Antibody variants against a cadherin domain of human Protocadherin-16

The surface this antibody covers on human Protocadherin-16 is a patch of strands and loops on a cadherin domain. It offers an exposed phenylalanine, a strand with backbone free to hydrogen bond, and a stretch where two acidic residues precede a histidine. All structures and binding effects here are inferred by computation, not observed in experiments.

Target sequence: QAGSLDLQIDEEQPAGTLIGDISAGLPAGTAAPLMYFISAQEGSGVGTDLAIDEHSGVVRTARVLDREQRDRYRFTAVTPDGATVEVTVRVADINDHAPAF

Starting antibody variable domains: VH: QVQLVQSGAEVKKPGASVKVSCKASGYTLTLYDIHWVRQAPGQGLEWMGYIDPGEGKTKYNEKFKGKATMTSDTSASTAYMELSSLRSDDTAVYYCARFQHVDSNLKVYWGQGTTVTVSS VL: DIVMTQSPSTLSASVGDRVTITCKASQSIRSYLAWYQQKPGKAPKLLISDASTLKSGVPSRFSGSGSGTEFTLTISSLQPDDFATYFCQQLYSDSRTFGQGTKLEIK

Here is the predicted structure of the unmutated complex.
């Protein structure tokens, strides 16, 4: 296991909101990869709820996230050299969004 | 639901320029790269480069550096590819495309293609 | 850039034939290869991803194999709808380069 990365994003952020960069989870001394290959379990929501830039490793929301529907996402990013990063994205509750309707 | 719609056919004289548009709908343009692919009459597909509309980053196939310029307008959900100093051998169909690859599930969305004809 | 070389450039065959198209990469691309079918006036249609994964709705007579630098697309029993041009594409790098194509013609 080469690396891991824990990221967090508040729920209810617009689509396109920056979550993080997979490169932060690469082992020390790893050359910048040409791209990342993403693996996630079927039904995980990764391919629908997150937008992952295969060449830069930038992770953004693809839609507005709802913590009550899904409070985390997990995926593995693999580089051409075989380095791996296990990524977890936690969806945080914003206290200011407590039911106020 | 994701759709890429390109601007219409263009006829140009040598030395002119042309700017092809690729309007994205069904998703937020800044989330995915837009690639451009050329196909000359009777020839194969040539990858030209991409733009990352979210970061404004571009990468060009060396063959097209100085010939092609890729830009985007986030407020119009549109990517552009401009060809300068047109020559007759720039006559081709130009496609925009979006690729998404997760867990062996490659999804590819092609524009319908834009024919650029350069004739003297 | 990774160069993709297809062979043959043109292939003449009859309905019912088994045909094989080959794609060779200038360096290892592991299994990150796609096959497309293109008919005149249309954008390419994705048939196979990751060298061997058949896309939904593509007939089972199509199959792909290979890894590393050499890949094949096989049509086990050619049908009239299969006469088209076929392209491989590497997705190992962000440059997304294509093979030059194989035109499959009716004999």
């Amino acid at each position: 296991q080469a690396g891991s990365l824990d990221l967090q994003i508040d729920e209810e952020q617009p689509a396109g909101t920056l979550i993080g960069d997979i490169s932060a989870g690469l082992p020390a001394g790893t050359a910048a990869p040409l791209m990342y290959f993403i693996s996630a379990q079927e039904g995980s929501g990764v391919g629908t709820d997150l937008a992952i830039d295969e060449h830069s490793g930038v992770v953004r929301t693809a839609r507005v996230l709802d913590r009550e529907q899904r409070d985390r996402y997990r995926f593995t990013a693999v580089t051409p050299d075989g380095a791996t990063v296990e990524v977890t994205v936690r969806v945080a509750d914003i206290n200011d969004h407590a039911p106020a309707f | 639901q994701v759709q890429l719609v390109q601007s219409g056919a263009e006829v140009k004289k040598p030395g002119a320029s042309v700017k092809v548009s690729c309007k994205a709908s069904g998703y937020t343009l800044t989330l995915y790269d837009i690639h451009w692919v050329r196909q000359a009459p009777g020839q194969g597909l040539e990858w030209m480069g991409y733009i990352d509309p979210g970061e404004g980053k571009t990468k060009y196939n060396e063959k097209f550096k100085g010939k092609a310029t890729m830009t985007s307008d986030t407020s119009a959900s549109t990517a552009y590819m401009e060809l300068s100093s047109l020559r007759s051998d720039d006559t081709a169909v130009y496609y925009c495309a979006r690729f998404q690859h997760v867990d062996s599930n490659l999804k590819v969305y092609w524009g319908q293609g834009t024919t650029v004809t350069v004739s003297s | 850039d990774i160069v993709m070389t297809q062979s043959p450039s043109t292939l003449s065959a009859s309905v019912g034939d088994r045909v094989t198209i080959t794609c060779k990469a200038s360096q290892s691309i592991r299994s990150y290869l796609a096959w497309y079918q293109q008919k005149p006036g249309k954008a390419p249609k994705l048939l196979i991803s990751d060298a061997s994964t058949l896309k939904s709705g593509v007939p089972s007579r199509f199959s792909g194999s290979g890894s590393g630098t050499e890949f094949t697309l096989t049509i086990s029993s050619l049908q009239p709808d299969d006469f088209a041009t076929y392209f491989c594409q590497q997705l190992y790098s962000d440059s997304r380069t294509f093979g030059q194509g194989t035109k499959l013609e009716i004999k």

Antibody residues carry H: for the heavy chain or L: for the light chain, and target residues have no prefix. Numbering is sequential along each chain, not by an antibody scheme. Each trial edits the reference, the best design so far, and is compared with it.

1. Y to Q at position H:50 and D to M at position H:103 give a predicted loss. In the reference, H:Y50 rests on H55, while H:D103, in CDR-H3, touches A40 and makes a backbone hydrogen bond with I38. The variant cannot be placed reliably, and neither edit can be singled out.

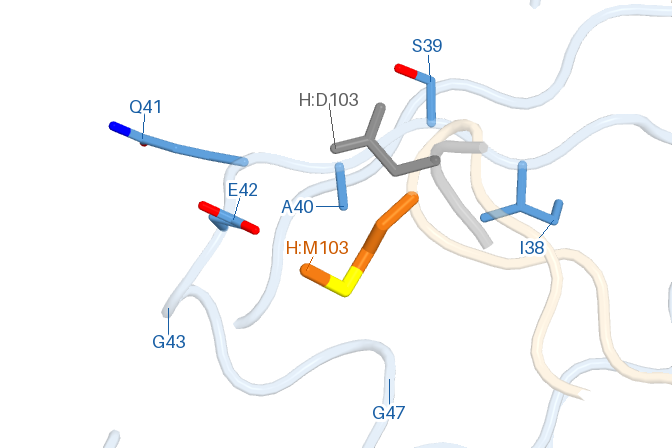
D to M at position H:103, with the old side chain gray, the new one orange and target residues, including I38, S39 and A40, blue. In every panel, a dashed line is a polar contact in that particular model; the text counts only contacts that most of the models share.

2. With R to K at position L:30 and Y to R at position L:92, computed binding goes down. L:R30 only grazes V78 and P80, whereas L:Y92 lies against F37 and P80 and hydrogen bonds to the P80 backbone. Arginine may suit that nonpolar patch poorly, though there is no dependable structure to check.

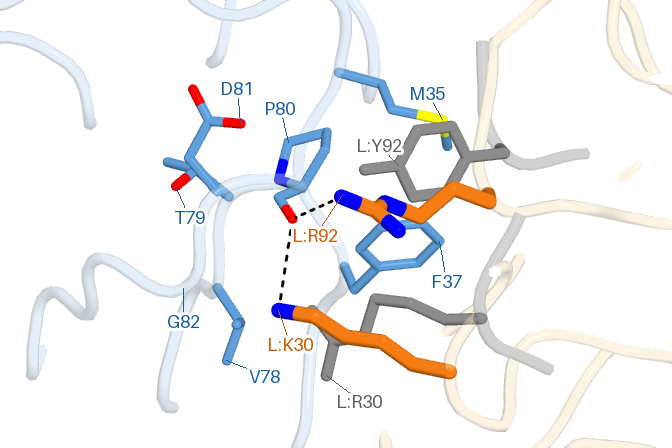
R to K at position L:30 and Y to R at position L:92, with F37, V78 and P80.

3. D to N at position L:94 alone brings a predicted loss. This CDR-L3 aspartate sits against H55. Asparagine keeps the shape but drops the charge, and with the new pose uncertain, the contacts do not explain the result.

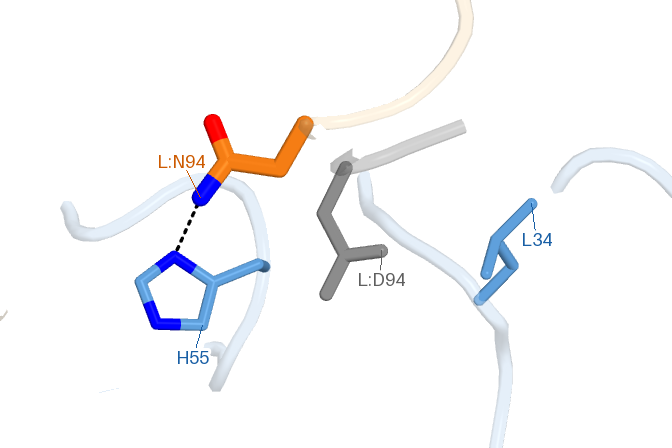
D to N at position L:94, with target residues L34 and H55.

4. Computed binding goes down for D to H at position H:33 plus Y to T at position H:50. Both original residues meet H55, the aspartate by a hydrogen bond and the tyrosine by packing. Disturbing them may outweigh any relief from removing a negative charge near D53, but the variant's placement is unresolved.

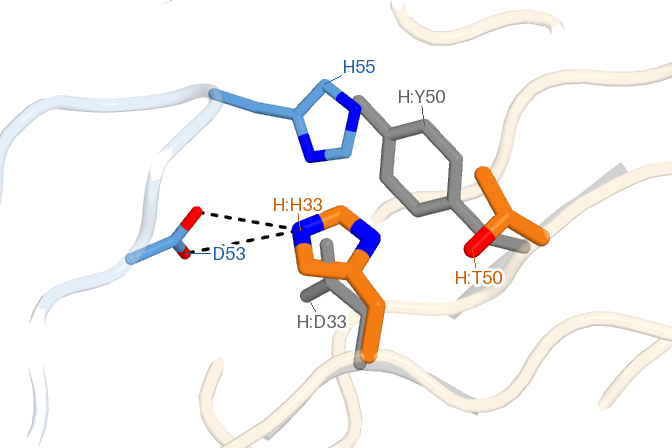
D to H at position H:33 and Y to T at position H:50, with D53 and H55.

5. Y to E at position H:50 and Y to R at position L:32 leave computed binding about level. H:E50 gives up the tyrosine's contact with H55, while L:R32 keeps F37, reaches M35 and forms a salt bridge with E54. The antibody shifts, gaining contact with S39 but losing the bonds from H:D33 to H55 and L:R96 to E54. These changes seem to cancel, and the starting design remains the reference.

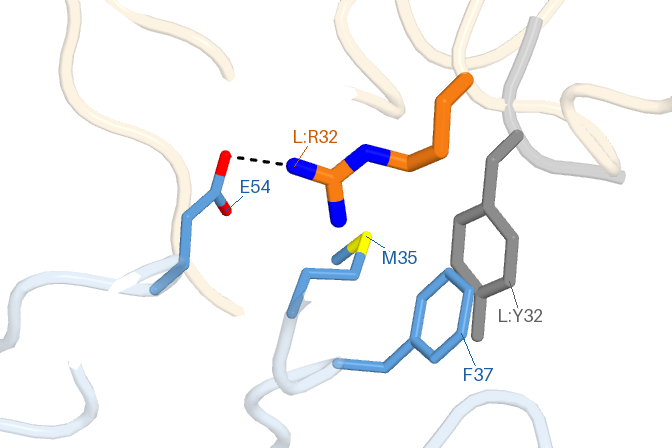
Y to R at position L:32, with M35, F37 and E54.

6. V to I at position H:102 produces a large predicted gain. This CDR-H3 valine only brushes I38, but isoleucine, one carbon larger, nestles against I38, A40 and V46, probably filling a nonpolar hollow. Next door, H:D103 gains a hydrogen bond to S39, while H:D52 picks up contact with H55 and L:D94 loses it. The variant becomes the reference.

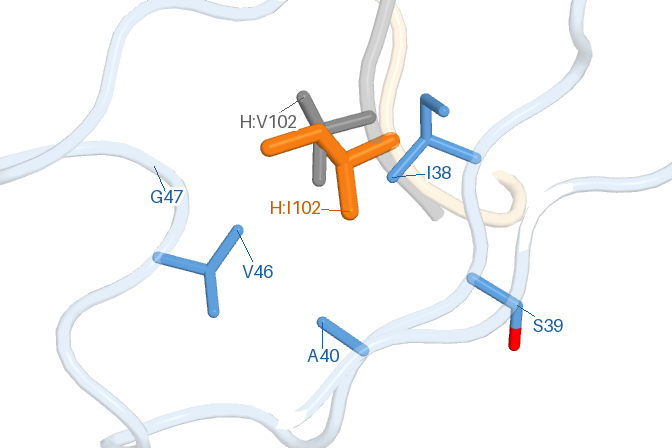
V to I at position H:102, with I38, A40 and V46.

7. After D to L at position H:52 and D to G at position H:103, computed binding goes down sharply. Leucine removes a like charge near D53 but no longer rests on H55. Glycine keeps the backbone bond to I38 yet loses S39 and A40, and H:I102 leaves V46. A more flexible CDR-H3 could contribute, although either edit may be responsible.

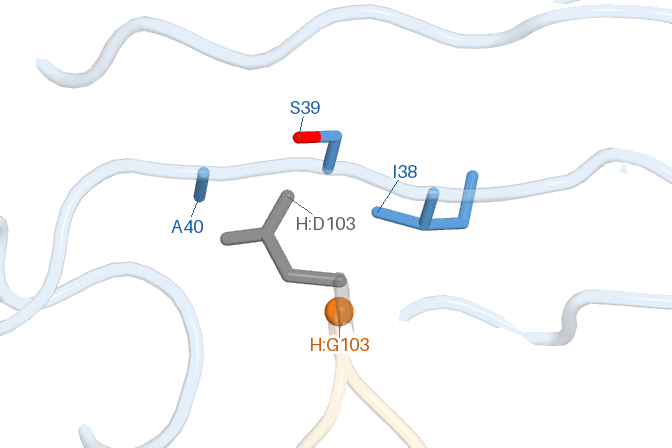
D to G at position H:103, with I38, S39 and A40.

8. D to A at position H:33 results in a predicted loss. Alanine removes the negative charge beside D53, but cannot hydrogen bond to H55. H:D52 also slips off that histidine, although L:D94 returns to it and H:E55 meets S56. The hydrogen bond appears to be worth more than the repulsion costs.

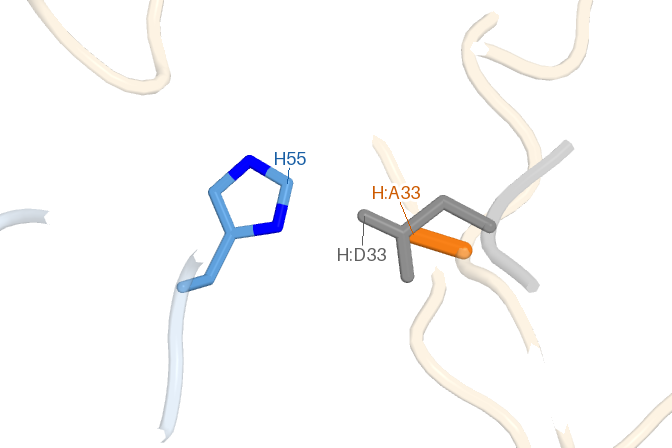
D to A at position H:33, with H55.

9. A large predicted loss follows L to E at position H:31 and Y to F at position L:32. In the reference, H:L31 lies across A51, R60 and A62, and L:Y32 leans on F37. Putting a charge against the alanines could be costly even with R60 nearby, but no trustworthy pose emerges, and the missing tyrosine hydroxyl may matter too.

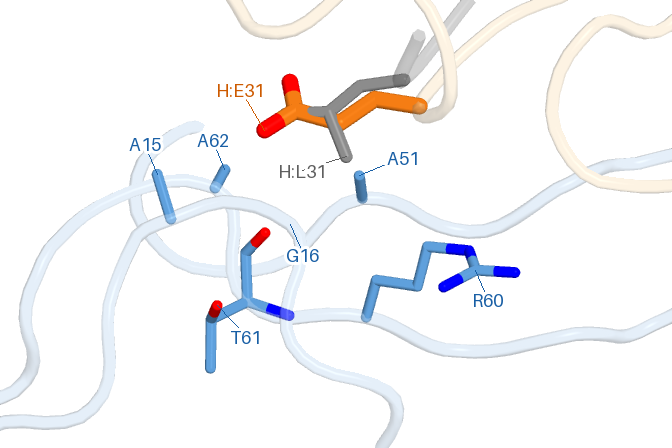
L to E at position H:31, with A51, R60 and A62.

10. With I to L at position H:102, computed binding goes down steeply. Leucine still reaches I38 and V46 but misses A40, and neighboring H:D103 moves its packing from S39 to A40. Since the side chains are isomers, the site seems to select for shape as well as size and hydrophobicity.

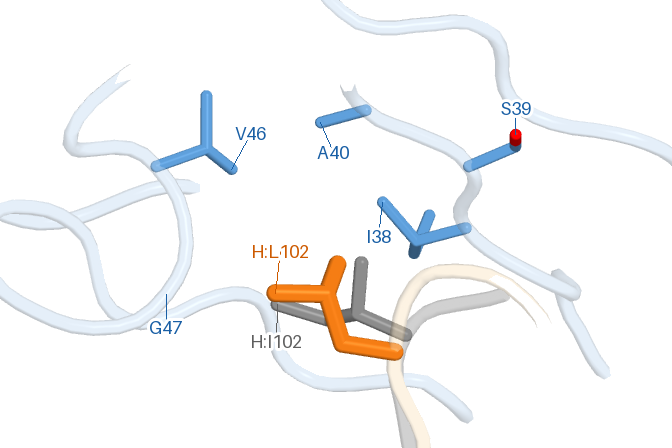
I to L at position H:102, with I38, A40 and V46.

11. L to I at position H:31 and Q to T at position H:100 cause a large predicted loss. H:Q100 hydrogen bonds to the backbone of G47, which the shorter threonine may not reach, and isoleucine may fit differently over A51, R60 and A62. Both ideas are tentative, since the variant has no clear binding position.

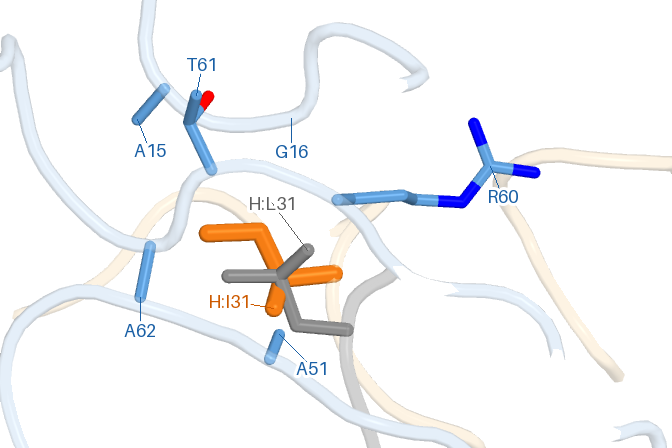
L to I at position H:31, with A51, R60 and A62.

12. Computed binding goes down with R to Y at position L:30. In the current reference, this CDR-L1 arginine hydrogen bonds to the P80 backbone, whereas tyrosine simply packs against the proline. The antibody moves, bringing L:Y92 onto target L34 but separating H:Y32 from A51 and H:D33 from H55. The cost may therefore arise partly on the other chain.

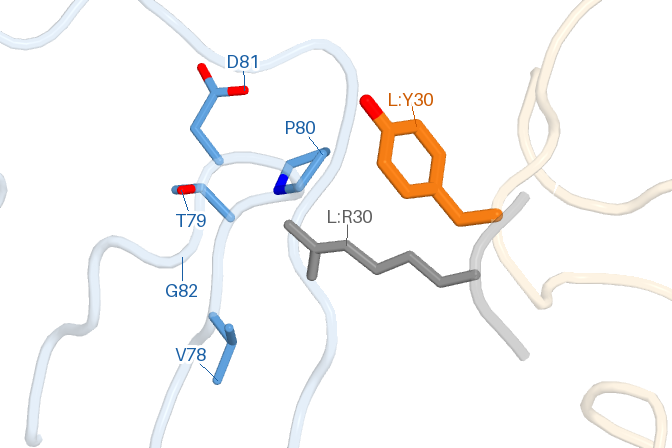
R to Y at position L:30, with V78, T79 and P80.

13. T to L at position H:28 and D to S at position H:103 yield a predicted gain. H:L28 skims G16 as well as A15. H:S103 keeps the bonds to the I38 and A40 backbones and still touches S39, though without a hydrogen bond. These contacts do not account for the gain or show which edit supplies it. Both enter the reference.

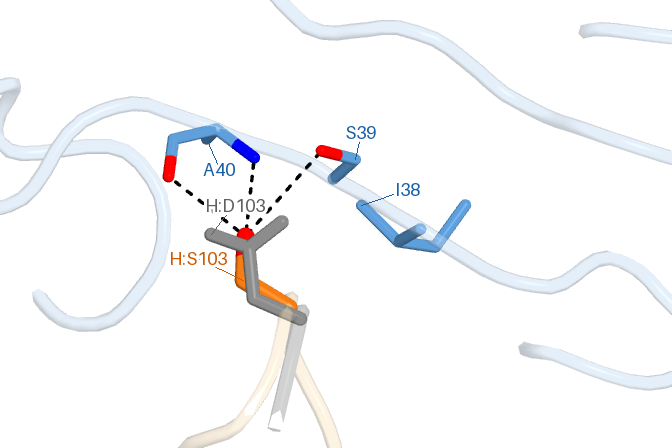
D to S at position H:103, with I38, S39 and A40.

14. Y to P at position L:32 leads to a predicted loss. Proline retains F37 and adds M35, and H:H101 gains a hydrogen bond to E54. However, H:D33 and H:Y50 both let go of H55, which plausibly outweighs the new contacts.

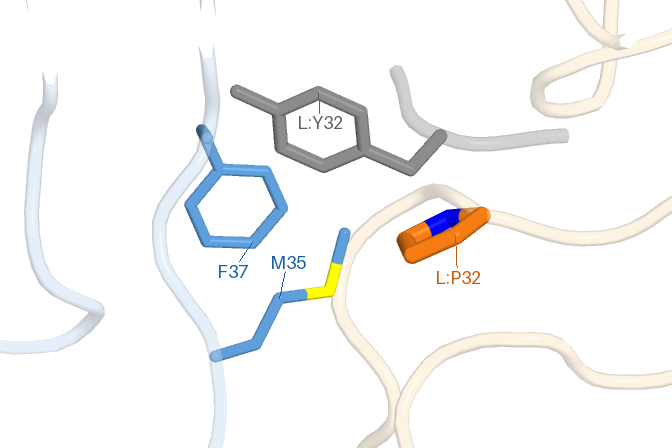
Y to P at position L:32, with M35 and F37.

15. For Y to E at position H:32 with D to Y at position H:33, computed binding goes far down. These CDR-H1 neighbors normally cover A51 and hydrogen bond to H55, respectively. A charge near A51 or a bulky ring near H55 might be unwelcome, but the modelled complex is too uncertain to say.

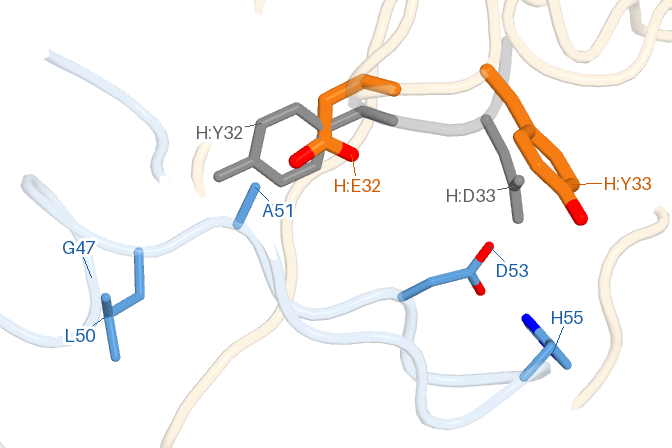
Y to E at position H:32 and D to Y at position H:33, with A51, D53 and H55.

16. R to P at position L:96 carries a large predicted loss. This CDR-L3 arginine forms a salt bridge with E54, and proline makes no lasting contact with the target. Losing the charge pair is the likeliest cause, though proline could also distort the loop.

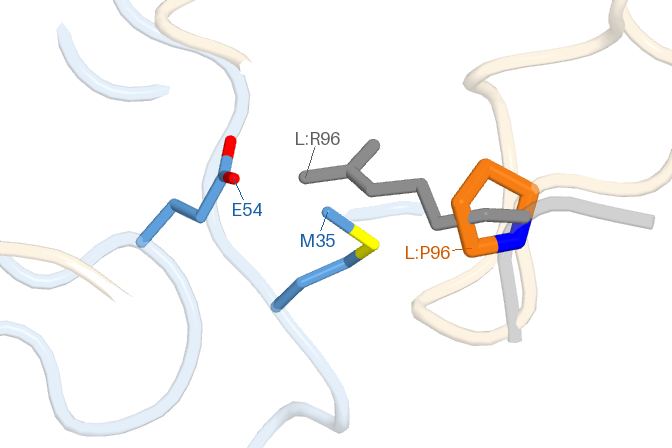
R to P at position L:96, with M35 and E54.

17. With S to L at position H:103 and D to V at position L:94, computed binding goes up. H:L103 keeps the backbone bond to I38 and spreads over F37, I38 and S39. L:V94 presses on M35 and H55, which the aspartate hardly reaches. Together, the added packing seems to outweigh losing the bond to A40 and the contact of H:I102 with V46. Both edits join the reference.

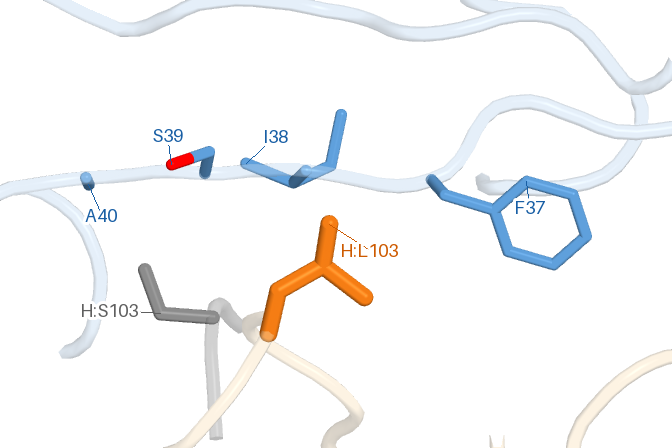
S to L at position H:103, with F37, I38 and S39.

18. H to Y at position H:101 and L to S at position H:103 give a predicted loss. H:H101 lightly touches F37, I38 and E54, while tyrosine grazes only I38. Serine hydrogen bonds to S39 and the A40 backbone but gives up leucine's packing. That may be a poor trade, although the tyrosine could also contribute.

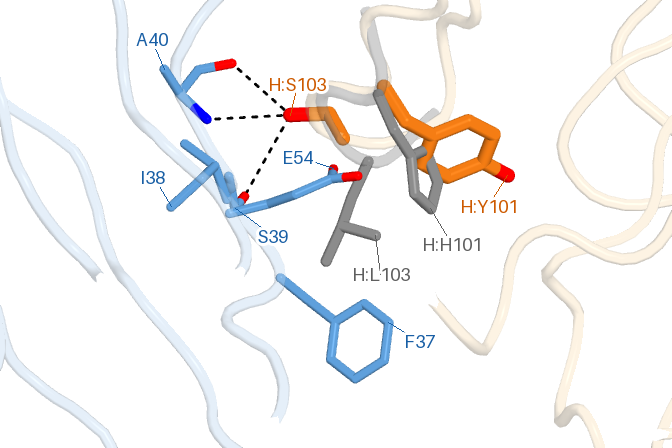
H to Y at position H:101 and L to S at position H:103, with F37, I38, S39 and E54.

The best design is the reference from trial 17, a large predicted gain over the start, with a confidently modelled interface. It carries T to L at position H:28, V to I at position H:102, D to L at position H:103 and D to V at position L:94.

Final sequence: VH: QVQLVQSGAEVKKPGASVKVSCKASGYLLTLYDIHWVRQAPGQGLEWMGYIDPGEGKTKYNEKFKGKATMTSDTSASTAYMELSSLRSDDTAVYYCARFQHILSNLKVYWGQGTTVTVSS VL: DIVMTQSPSTLSASVGDRVTITCKASQSIRSYLAWYQQKPGKAPKLLISDASTLKSGVPSRFSGSGSGTEFTLTISSLQPDDFATYFCQQLYSVSRTFGQGTKLEIK

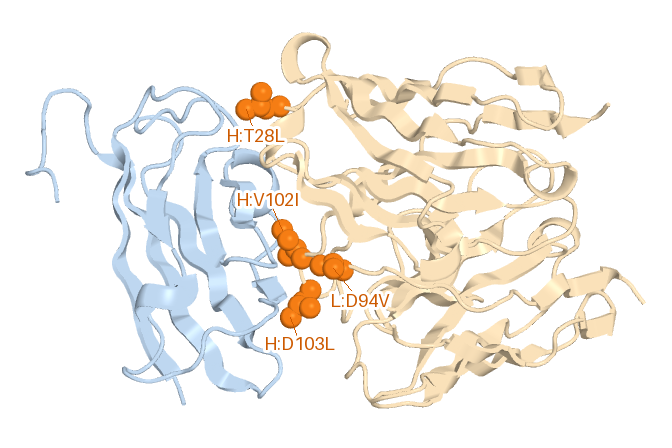
The final complex, with the target pale blue, the antibody pale orange and side chains that differ from the start as orange spheres.

The predictions favor a close fit between CDR-H3 and the strand running from F37 to S39. The clearest preference is isoleucine at H:102, against I38, where valine and leucine both fare far worse. H:103 bonds to that strand through its backbone. Leucine there and valine at L:94, beside M35 and H55, are favored as a pair, while the separate value of H:L28 is unknown.

Around this center, the best model keeps leucine at H:31 and tyrosine at H:32 over A51, glutamine at H:100 reaching the G47 backbone, and tyrosines at L:32 and L:92 on F37 and at H:50 on H55. Single edits support arginine at L:96 for its salt bridge with E54, and at L:30 for its bond to the P80 backbone.

The predictions argue against proline at L:32 or L:96, asparagine at L:94 and, less certainly, glycine at H:103 or new charges on the nonpolar contacts. They also caution against removing an acid merely because it sits near D53: at H:33, aspartate is favored over alanine despite the like charge.